Engineer: The target is an Ig-like domain-containing protein from Bradyrhizobium: MISTFTKTIGIVVFAGLVMAGPAAARSCIVPNIKTLDNQTVSGTMYVVSGKSCSIIVTSTRGPIFSARVVTPPSKGSVSINGNRVVYVARPGYIGDDRFVYARQGLDTINRPITRTIDVSVKVSDRL

The starting nanobody, numbered sequentially like the target, is: DVQLQASGGGSVQAGGSLRLSCVASQNISSFFLAGWYRQVPGSQRERVALILDDYTLYAGSVEGRFTISRDNAKNSIYLQMNNLKPEDSAVYYCRAARSGVYWGQGTQVTVSS

The predicted pose of the binder on its target:
Amino acid sequence: MISTFTKTIGIVVFAGLVMAGPAAARSCIVPNIKTLDNQTVSGTMYVVSGKSCSIIVTSTRGPIFSARVVTPPSKGSVSINGNRVVYVARPGYIGDDRFVYARQGLDTINRPITRTIDVSVKVSDRL
Amino acid sequence: DVQLQASGGGSVQAGGSLRLSCVASQNISSFFLAGWYRQVPGSQRERVALILDDYTLYAGSVEGRFTISRDNAKNSIYLQMNNLKPEDSAVYYCRAARSGVYWGQGTQVTVSS
């Protein structure tokens, strides 16, 4: 499809250009997770096999100093990368997985809080 | 193995309505994904509507006109298509997934101006 660039397997992907595909060919859907101070809440992640899916750890509800993996997944892998919790689905695996992560921070009056998310992962061949 | 049988396609004039049905050969209550996709010749199959557990999403081109639903008691997935446009003409495929992925045969929808 890309003309001259693909002939040399030019990796050249337009620098800084993000092509929004038709109907957003998605590999990652994370419905909004409403966290609660000092509680564990549930979250769900839908990801395509062999792809990565991340959850953004924002500071909109007070500062966050760290995030950590509390319980690693059994099928894929999870890591913390900057402000993202990144799950990588095992290539070829379709089914369920699970991990738990926690965010340490302060509330709006500077008291230490932890927000913990128990993530159910659903891995499919496409979304 | 789960088999999906799609039906309800046909020909309709623009502005008309159709309801697609997809009946599964097994209980689908454990499926986290139920959906409809469509394909015109020469293009890739595109997502139209999905149910992911309690979360629904639609392609922007059909939002407000199409409604996906599932009835676990009837092992069925539905697509109500209102205010149909010629651009909606395609083969429509139902899909369900849990640990495996299953597709129905296509049902043709043809919308004439």
């Amino acid at each position: 499809m890309i003309s001259t660039f693909t002939k040399t397997i030019g990796i050249v992907v337009f620098a800084g250009l993000v092509m929004a595909g038709p109907a957003a060919a998605r590999s990652c859907i994370v419905p909004n997770i409403k966290t609660l101070d000092n509680q564990t809440v549930s979250g769900t992640m839908y990801v395509v096999s062999g792809k990565s899916c991340s959850i953004i750890v924002t500071s909109t509800r007070g500062p966050i100093f760290s995030a950590r993996v509390v319980t690693p997944p059994s099928k894929g892998s999870v890591s913390i990368n900057g402000n993202r919790v990144v799950y990588v689905a095992r290539p070829g695996y379709i089914g369920d997985d699970r991990f738990v992560y926690a965010r340490q921070g302060l509330d709006t009056i500077n008291r230490p809080i932890t927000r913990t998310i128990d993530v159910s992962v659903k891995v499919s061949d496409r979304l | 193995d789960v088999q999906l049988q799609a039906s309800g396609g046909g020909s309709v004039q623009a502005g008309g309505s159709l309801r697609l049905s997809c009946v599964a050969s097994q209980n689908i209550s454990s499926f986290f994904l139920a959906g409809w996709y469509r394909q015109v010749p020469g293009s890739q199959r595109e997502r139209v509507a999905l149910i992911l557990d309690d979360y629904t999403l639609y392609a922007g081109s059909v939002e407000g006109r199409f409604t996906i639903s599932r009835d676990n008691a009837k092992n069925s997935i539905y697509l109500q298509m209102n205010n149909l446009k010629p651009e909606d003409s395609a083969v429509y495929y139902c899909r369900a997934a849990r640990s495996g992925v299953y597709w129905g045969q296509g049902t043709q929808v043809t919308v004439s101006s």

Analyst: Every structure and binding effect here is predicted by computation, not measured.

Engineer: The first step is R95W in the binder's CDR3. The arginine forms a salt bridge with target D125, hydrogen-bonds to S124 and the R126 backbone, and rests against R126. Is this an improvement?

Analyst: No, a large predicted regression, with no reliable binding pose. Tryptophan cannot supply the charge that pairs with D125, which probably matters here.

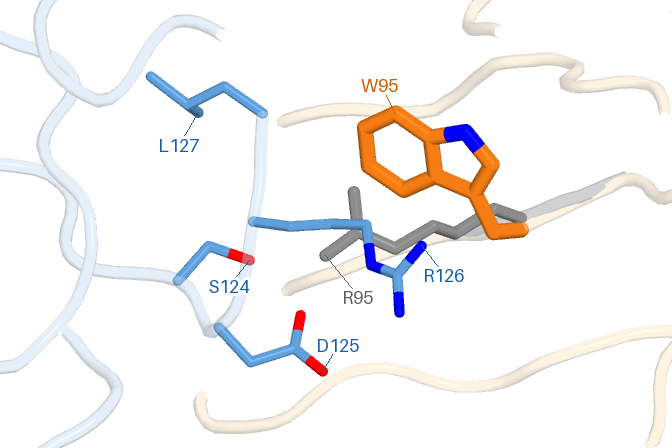
R95W overlaid on the earlier pose near target S124, D125, R126 and L127, with the old side chain gray, the new one orange and target residues blue. Only one of the repeated predictions is pictured each time, with dashes for its possible hydrogen bonds; only those that persist from model to model count as bonds in the text.

Engineer: Next is L33V+A97Q. In CDR1, L33 grazes target R126 and L127; in CDR3, A97 grazes S124. Which way does affinity shift?

Analyst: Sharply downward, by prediction, and the docking becomes uncertain. Such light contacts explain little, and either substitution could be responsible.

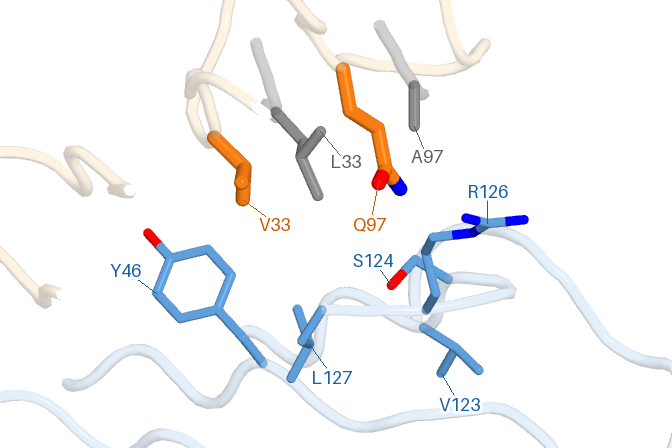
L33V+A97Q near target Y46, S124, R126 and L127.

Engineer: L57D+R95S changes a CDR2 leucine that brushes target R26 and I29, plus the arginine paired with D125. How does it fare against the incumbent, our best so far?

Analyst: It is predicted to fare far worse, without a dependable pose. Serine is too short and uncharged to replace arginine, though the new aspartate may share the blame.

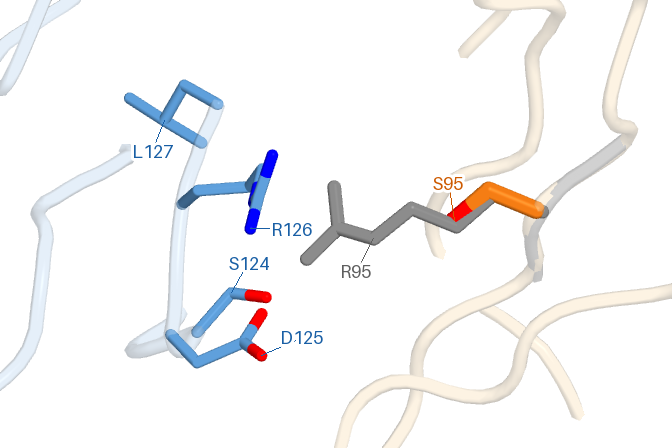
R95S overlaid on the earlier pose near target S124, D125 and R126.

Engineer: Is binding better after Y55E+R95L? Y55, in CDR2, lies against target I29 and P31, and R95 again holds D125 and R126.

Analyst: No, it is modelled as much worse, with no clear placement. The pair removes both a ring from a nonpolar patch and a charge from a polar one, so I can't divide the cost.

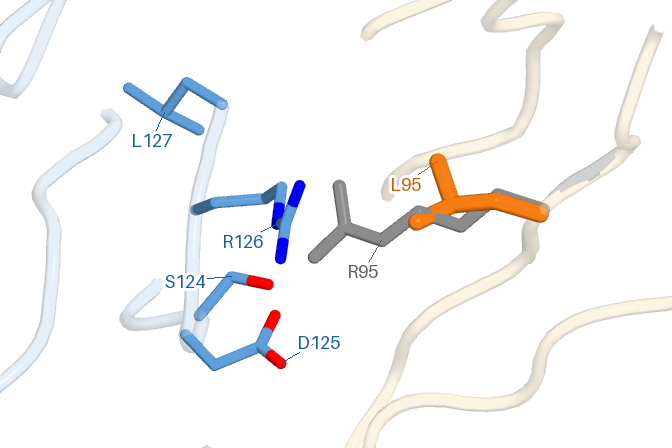
R95L overlaid on the earlier pose near target S124, D125 and R126.

Engineer: F32V alters a CDR1 ring nestled against target Y46, K122 and S124. Does that improve binding?

Analyst: No, the predicted regression is large, and no convincing complex forms. Valine is still hydrophobic but probably too small to span those strand residues.

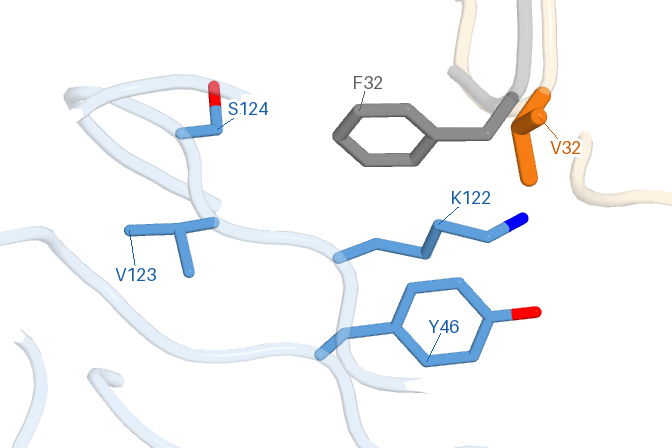
F32V beside target Y46, K122 and S124.

Engineer: Now L52W+D53M, both in CDR2. L52 touches target I29 and Y46, with a backbone hydrogen bond to Y46. D53 leans on Y46, hydrogen-bonds to it and forms a salt bridge with K122. Where does affinity go?

Analyst: Expected affinity falls steeply, and the pose is unresolved. Tryptophan may crowd the site, while methionine gives up the charge pairing; either could suffice.

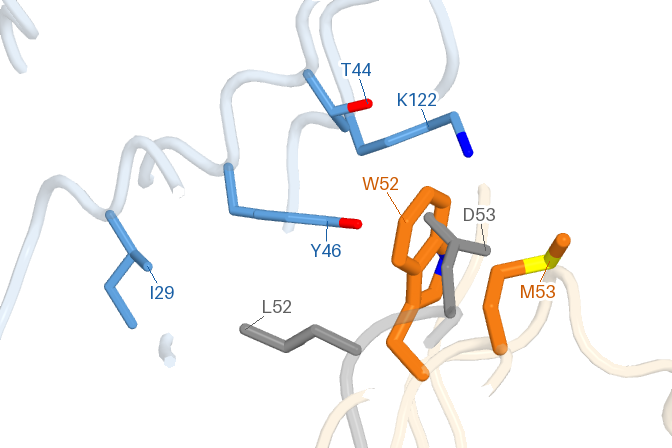
L52W+D53M overlaid on the earlier pose near target I29, Y46 and K122.

Engineer: How does L52I+G100K compare? L52 meets target I29 and Y46, while G100 in CDR3 has no consistent partner.

Analyst: It fares far worse in the prediction, again lacking a trustworthy pose. Isoleucine branches nearer the backbone and may fit poorly, but lysine could also disturb CDR3.

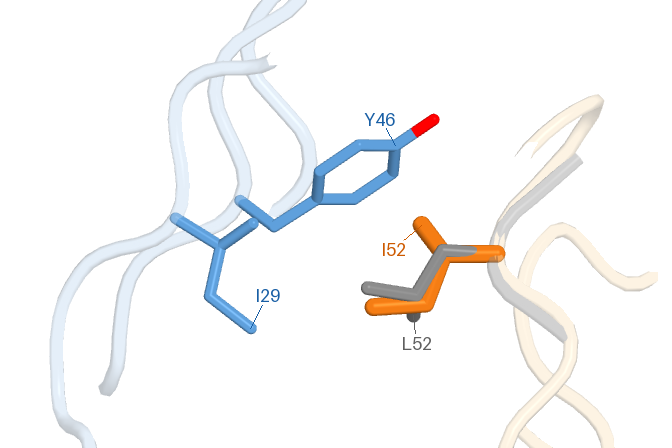
L52I overlaid on the earlier pose beside target I29 and Y46.

Engineer: V101Y replaces a CDR3 valine that sits against target I94 and D125. Is binding better?

Analyst: Not better; it is predicted to be about unchanged. Tyrosine keeps the D125 contact but not I94, and binder R95 loses its hydrogen bond to target S124. The extra bulk seems to buy nothing.

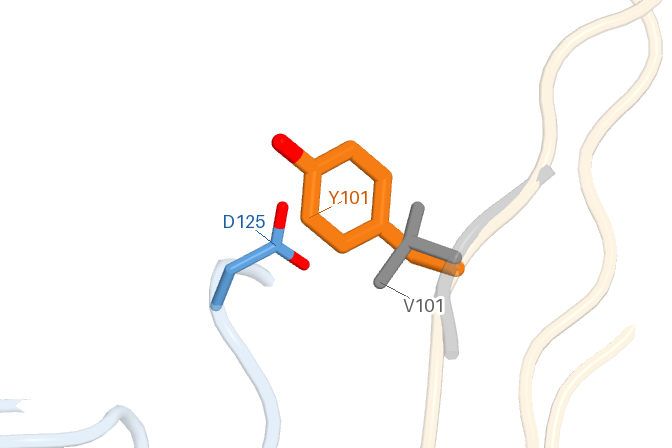
V101Y beside target D125, with the old binder overlaid on the new pose.

Engineer: L57V+G100S changes the leucine skimming target R26 and I29 and the glycine with no lasting contact. Is that an improvement?

Analyst: Yes, a predicted improvement, and it becomes the incumbent. V57 skims the same residues and S100 finds no steady partner. Binder R47 now rests against target R26, while F32 loses its packing with S124. A small reseating may help, but neither substitution can claim the credit alone.

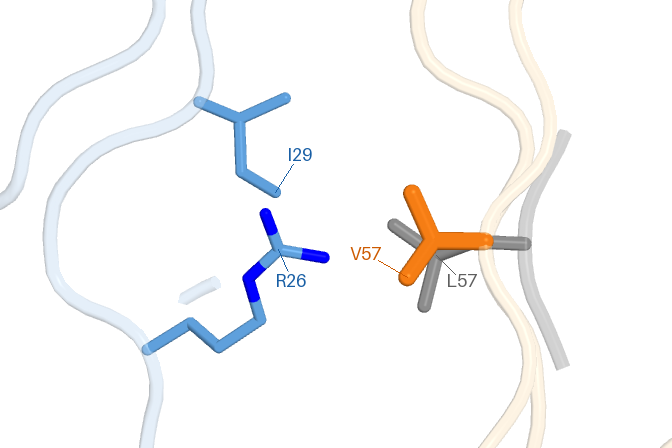
L57V beside target R26 and I29.

Engineer: On that design, L52F+Y55M changes the leucine against target I29 and Y46 and the tyrosine against I29 and P31. Which direction does affinity take?

Analyst: It likely drops a long way, with no credible pose computed. Both replacements are hydrophobic, which suggests that shape matters at one or both positions.

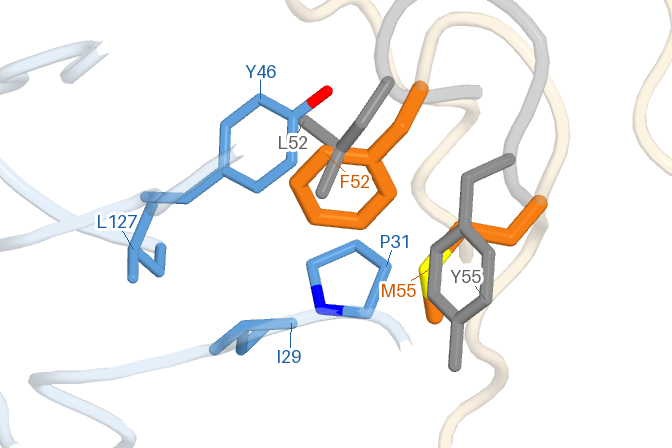
L52F+Y55M near target I29, P31 and Y46.

Engineer: How does L33M+S99L fare? L33 lightly touches target S124, R126 and L127, and S99 in CDR3 just reaches target I94 and G95.

Analyst: It is predicted to fare worse. Both new side chains keep the same faint contacts, so their added size earns no packing. Binder R95 loses its bond to target S124, but that also happened harmlessly with V101Y, so the cause is unclear.

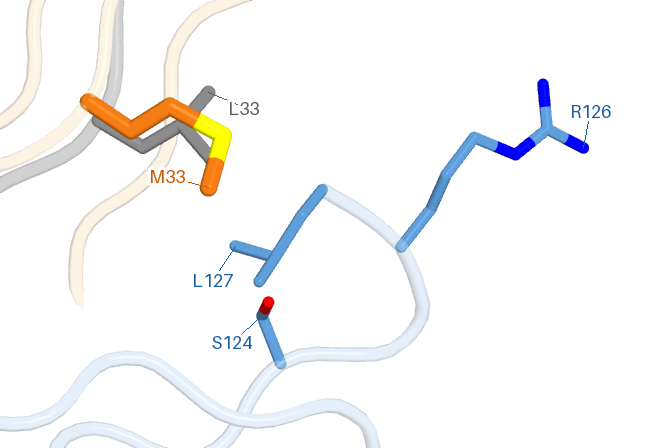
L33M beside target S124, R126 and L127.

Engineer: Is binding better after V101A? In the incumbent, that valine only brushes target S124 and D125.

Analyst: Better, yes, in the model, so A101 is carried forward. It grazes D125 alone, and the bond from binder R95 to target S124 disappears, evidently a dispensable one. The contacts don't explain the gain; perhaps a smaller side chain lets CDR3 settle more easily.

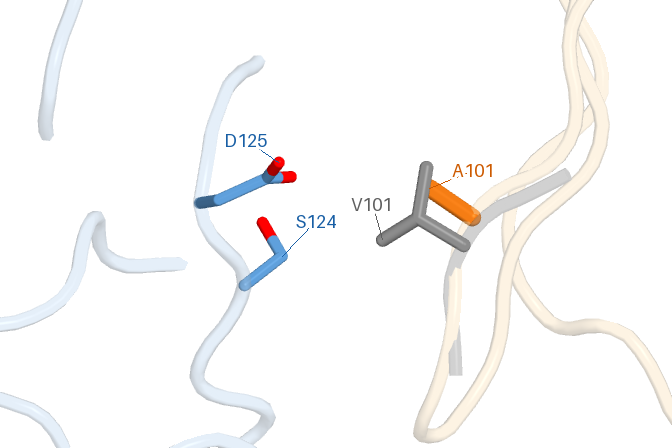
V101A beside target S124 and D125.

Engineer: F32E+D53E changes the ring against target Y46 and K122 and the aspartate bonded to both. Does it improve on the incumbent?

Analyst: No, a large computed regression, with no well-defined pose. Extra acid near K122 might look attractive, but it costs the aromatic packing, and a longer side chain at 53 may misplace its carboxylate.

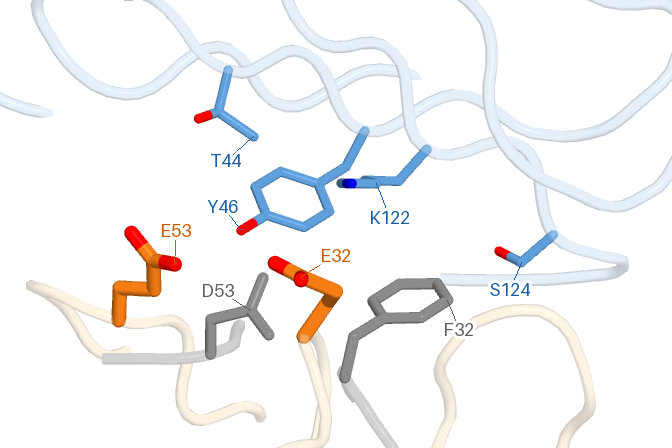
F32E+D53E near target Y46, K122 and S124.

Engineer: D53S+V57P replaces that same aspartate and the valine at the edge of target R26 and I29. Up or down?

Analyst: Far down in predicted affinity, and the binder has no settled position. Serine cannot form the salt bridge, and proline may distort the backbone; their effects aren't separable.

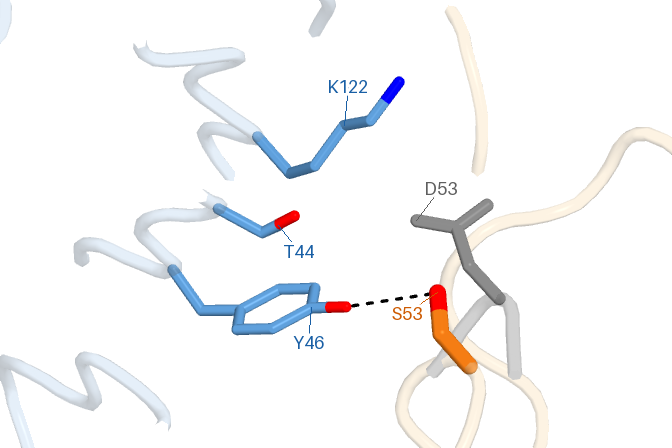
D53S beside target T44, Y46 and K122.

Engineer: How does Y55W compare with the incumbent, whose tyrosine covers target I29 and P31?

Analyst: It is expected to fare far worse. Tryptophan keeps P31 but loses I29, and restoring the bond from binder R95 to target S124 doesn't compensate. The larger ring probably cannot lie against both residues.

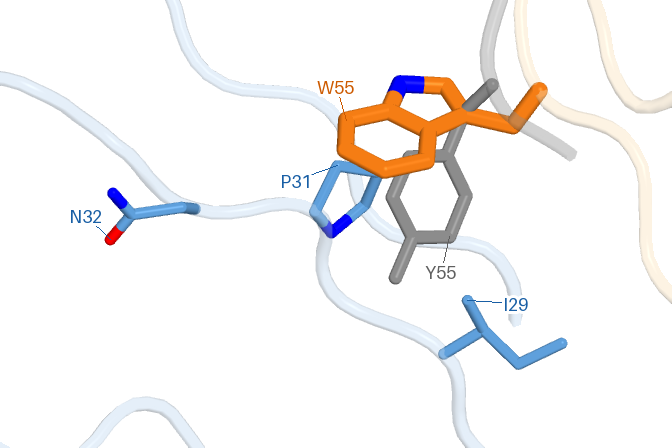
Y55W beside target I29, P31 and N32.

Engineer: Is binding better after R95K? The arginine still pairs with target D125, lies along R126 and hydrogen-bonds to its backbone.

Analyst: No, it is predicted to be much worse. Lysine keeps the salt bridge but loses the backbone bond and packing, leaving its charge close to the positive R126. Binder W103 also loses its hold on R126. Charge alone seems insufficient: arginine's flat guanidinium group can stack and donate hydrogen bonds in several directions.

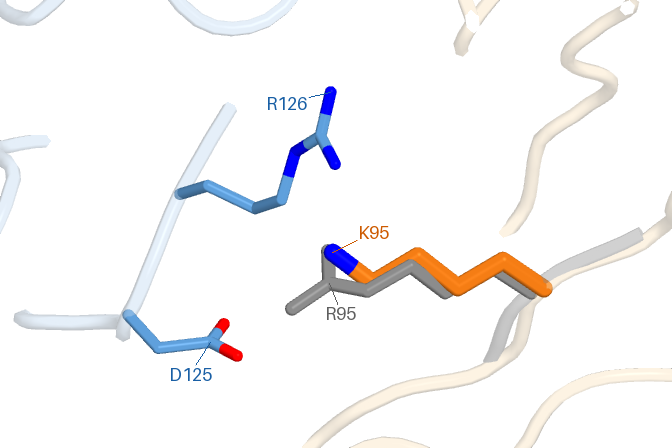
R95K beside target D125 and R126.

Engineer: D53G, on its own, removes the side chain that engages target Y46 and K122. Is that an improvement?

Analyst: No, a large regression is predicted. Glycine keeps only a glancing touch on Y46, with no hydrogen bond or salt bridge. This isolates the aspartate's importance, probably through those bonds, though added flexibility could also hurt.

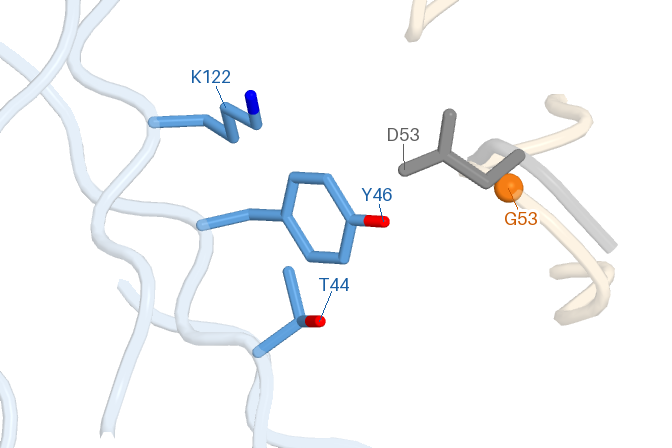
D53G beside target T44, Y46 and K122.

Engineer: S99G+A101G trims two CDR3 residues, which lightly touch target I94 and D125 respectively. Which way does affinity move?

Analyst: Upward, by prediction, making this the incumbent. G99 now brushes target V123, S124 and D125 as well as I94, G101 still grazes D125, and binder L33 gains packing against target L127. Smaller, more flexible residues may let the loop sit closer, though the gain belongs to the pair.

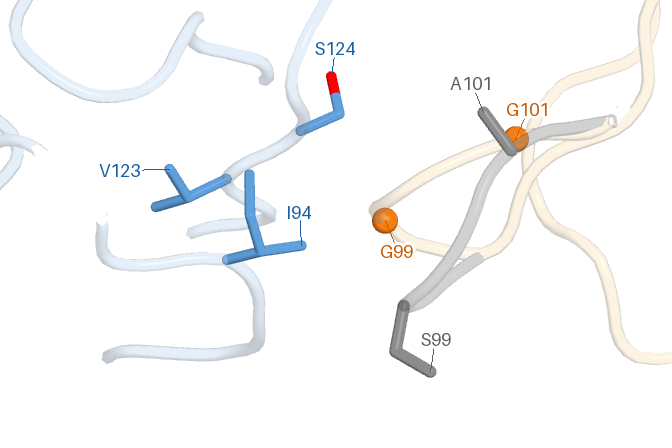
S99G+A101G near target I94, V123 and S124, with the old binder overlaid on the new pose.

Engineer: How does T56Y+R95N fare? T56 in CDR2 has no stable target contact, while R95 holds target D125 and R126.

Analyst: It fares worse in the prediction. Neither new residue makes a steady contact. In the binder's framework, Y37 also loses its packing with target L127, and R45 its backbone hydrogen bond to R126. Losing arginine probably loosens the target's tail, although T56Y isn't tested alone.

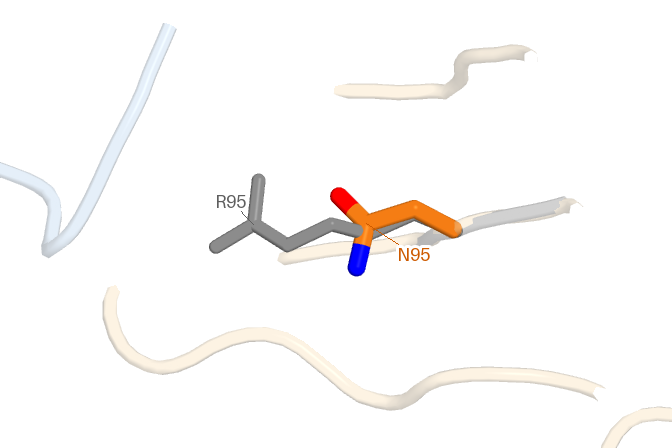
R95N with the old binder overlaid on the new pose and no target residue near enough to draw.

Engineer: Which design is best overall, and what does this target want?

Analyst: The best carries L57V+S99G+G100S+V101G relative to the start. It is predicted to bind far better, with a confidently modelled interface: DVQLQASGGGSVQAGGSLRLSCVASQNISSFFLAGWYRQVPGSQRERVALILDDYTVYAGSVEGRFTISRDNAKNSIYLQMNNLKPEDSAVYYCRAARGSGYWGQGTQVTVSS

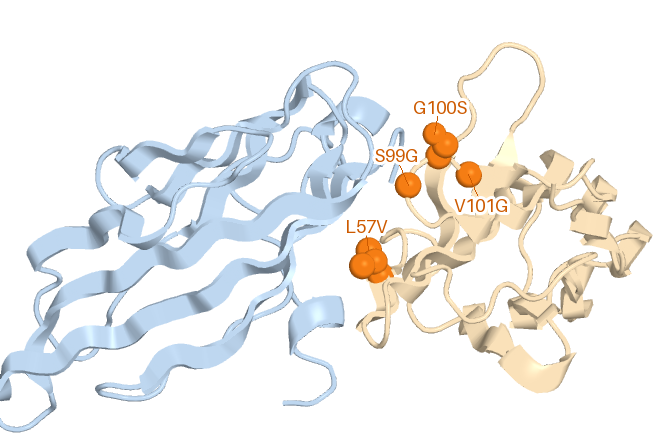
The whole final complex, with the target pale blue, the binder pale orange and side chains that differ from the start as orange spheres.

Analyst: The predictions favor arginine at binder position 95, pairing with target D125 and gripping R126. Around it, binder W103, Y37 and R45 also hold R126, while L33, Y37 and L50 give target L127 hydrophobic company.

At target Y46 and K122, they favor the aromatic F32 and the short acidic D53. Over target I29 and P31, they favor tyrosine at 55, with L52 and V57 also against I29. The case for leucine at 52 is less direct, since it only changes in pairs.

They disfavor shrinking F32, stripping D53, enlarging Y55 or replacing R95, even with lysine. The predicted gains come from keeping those anchors and using small residues around them: valine at 57 and glycine or serine at 99 to 101.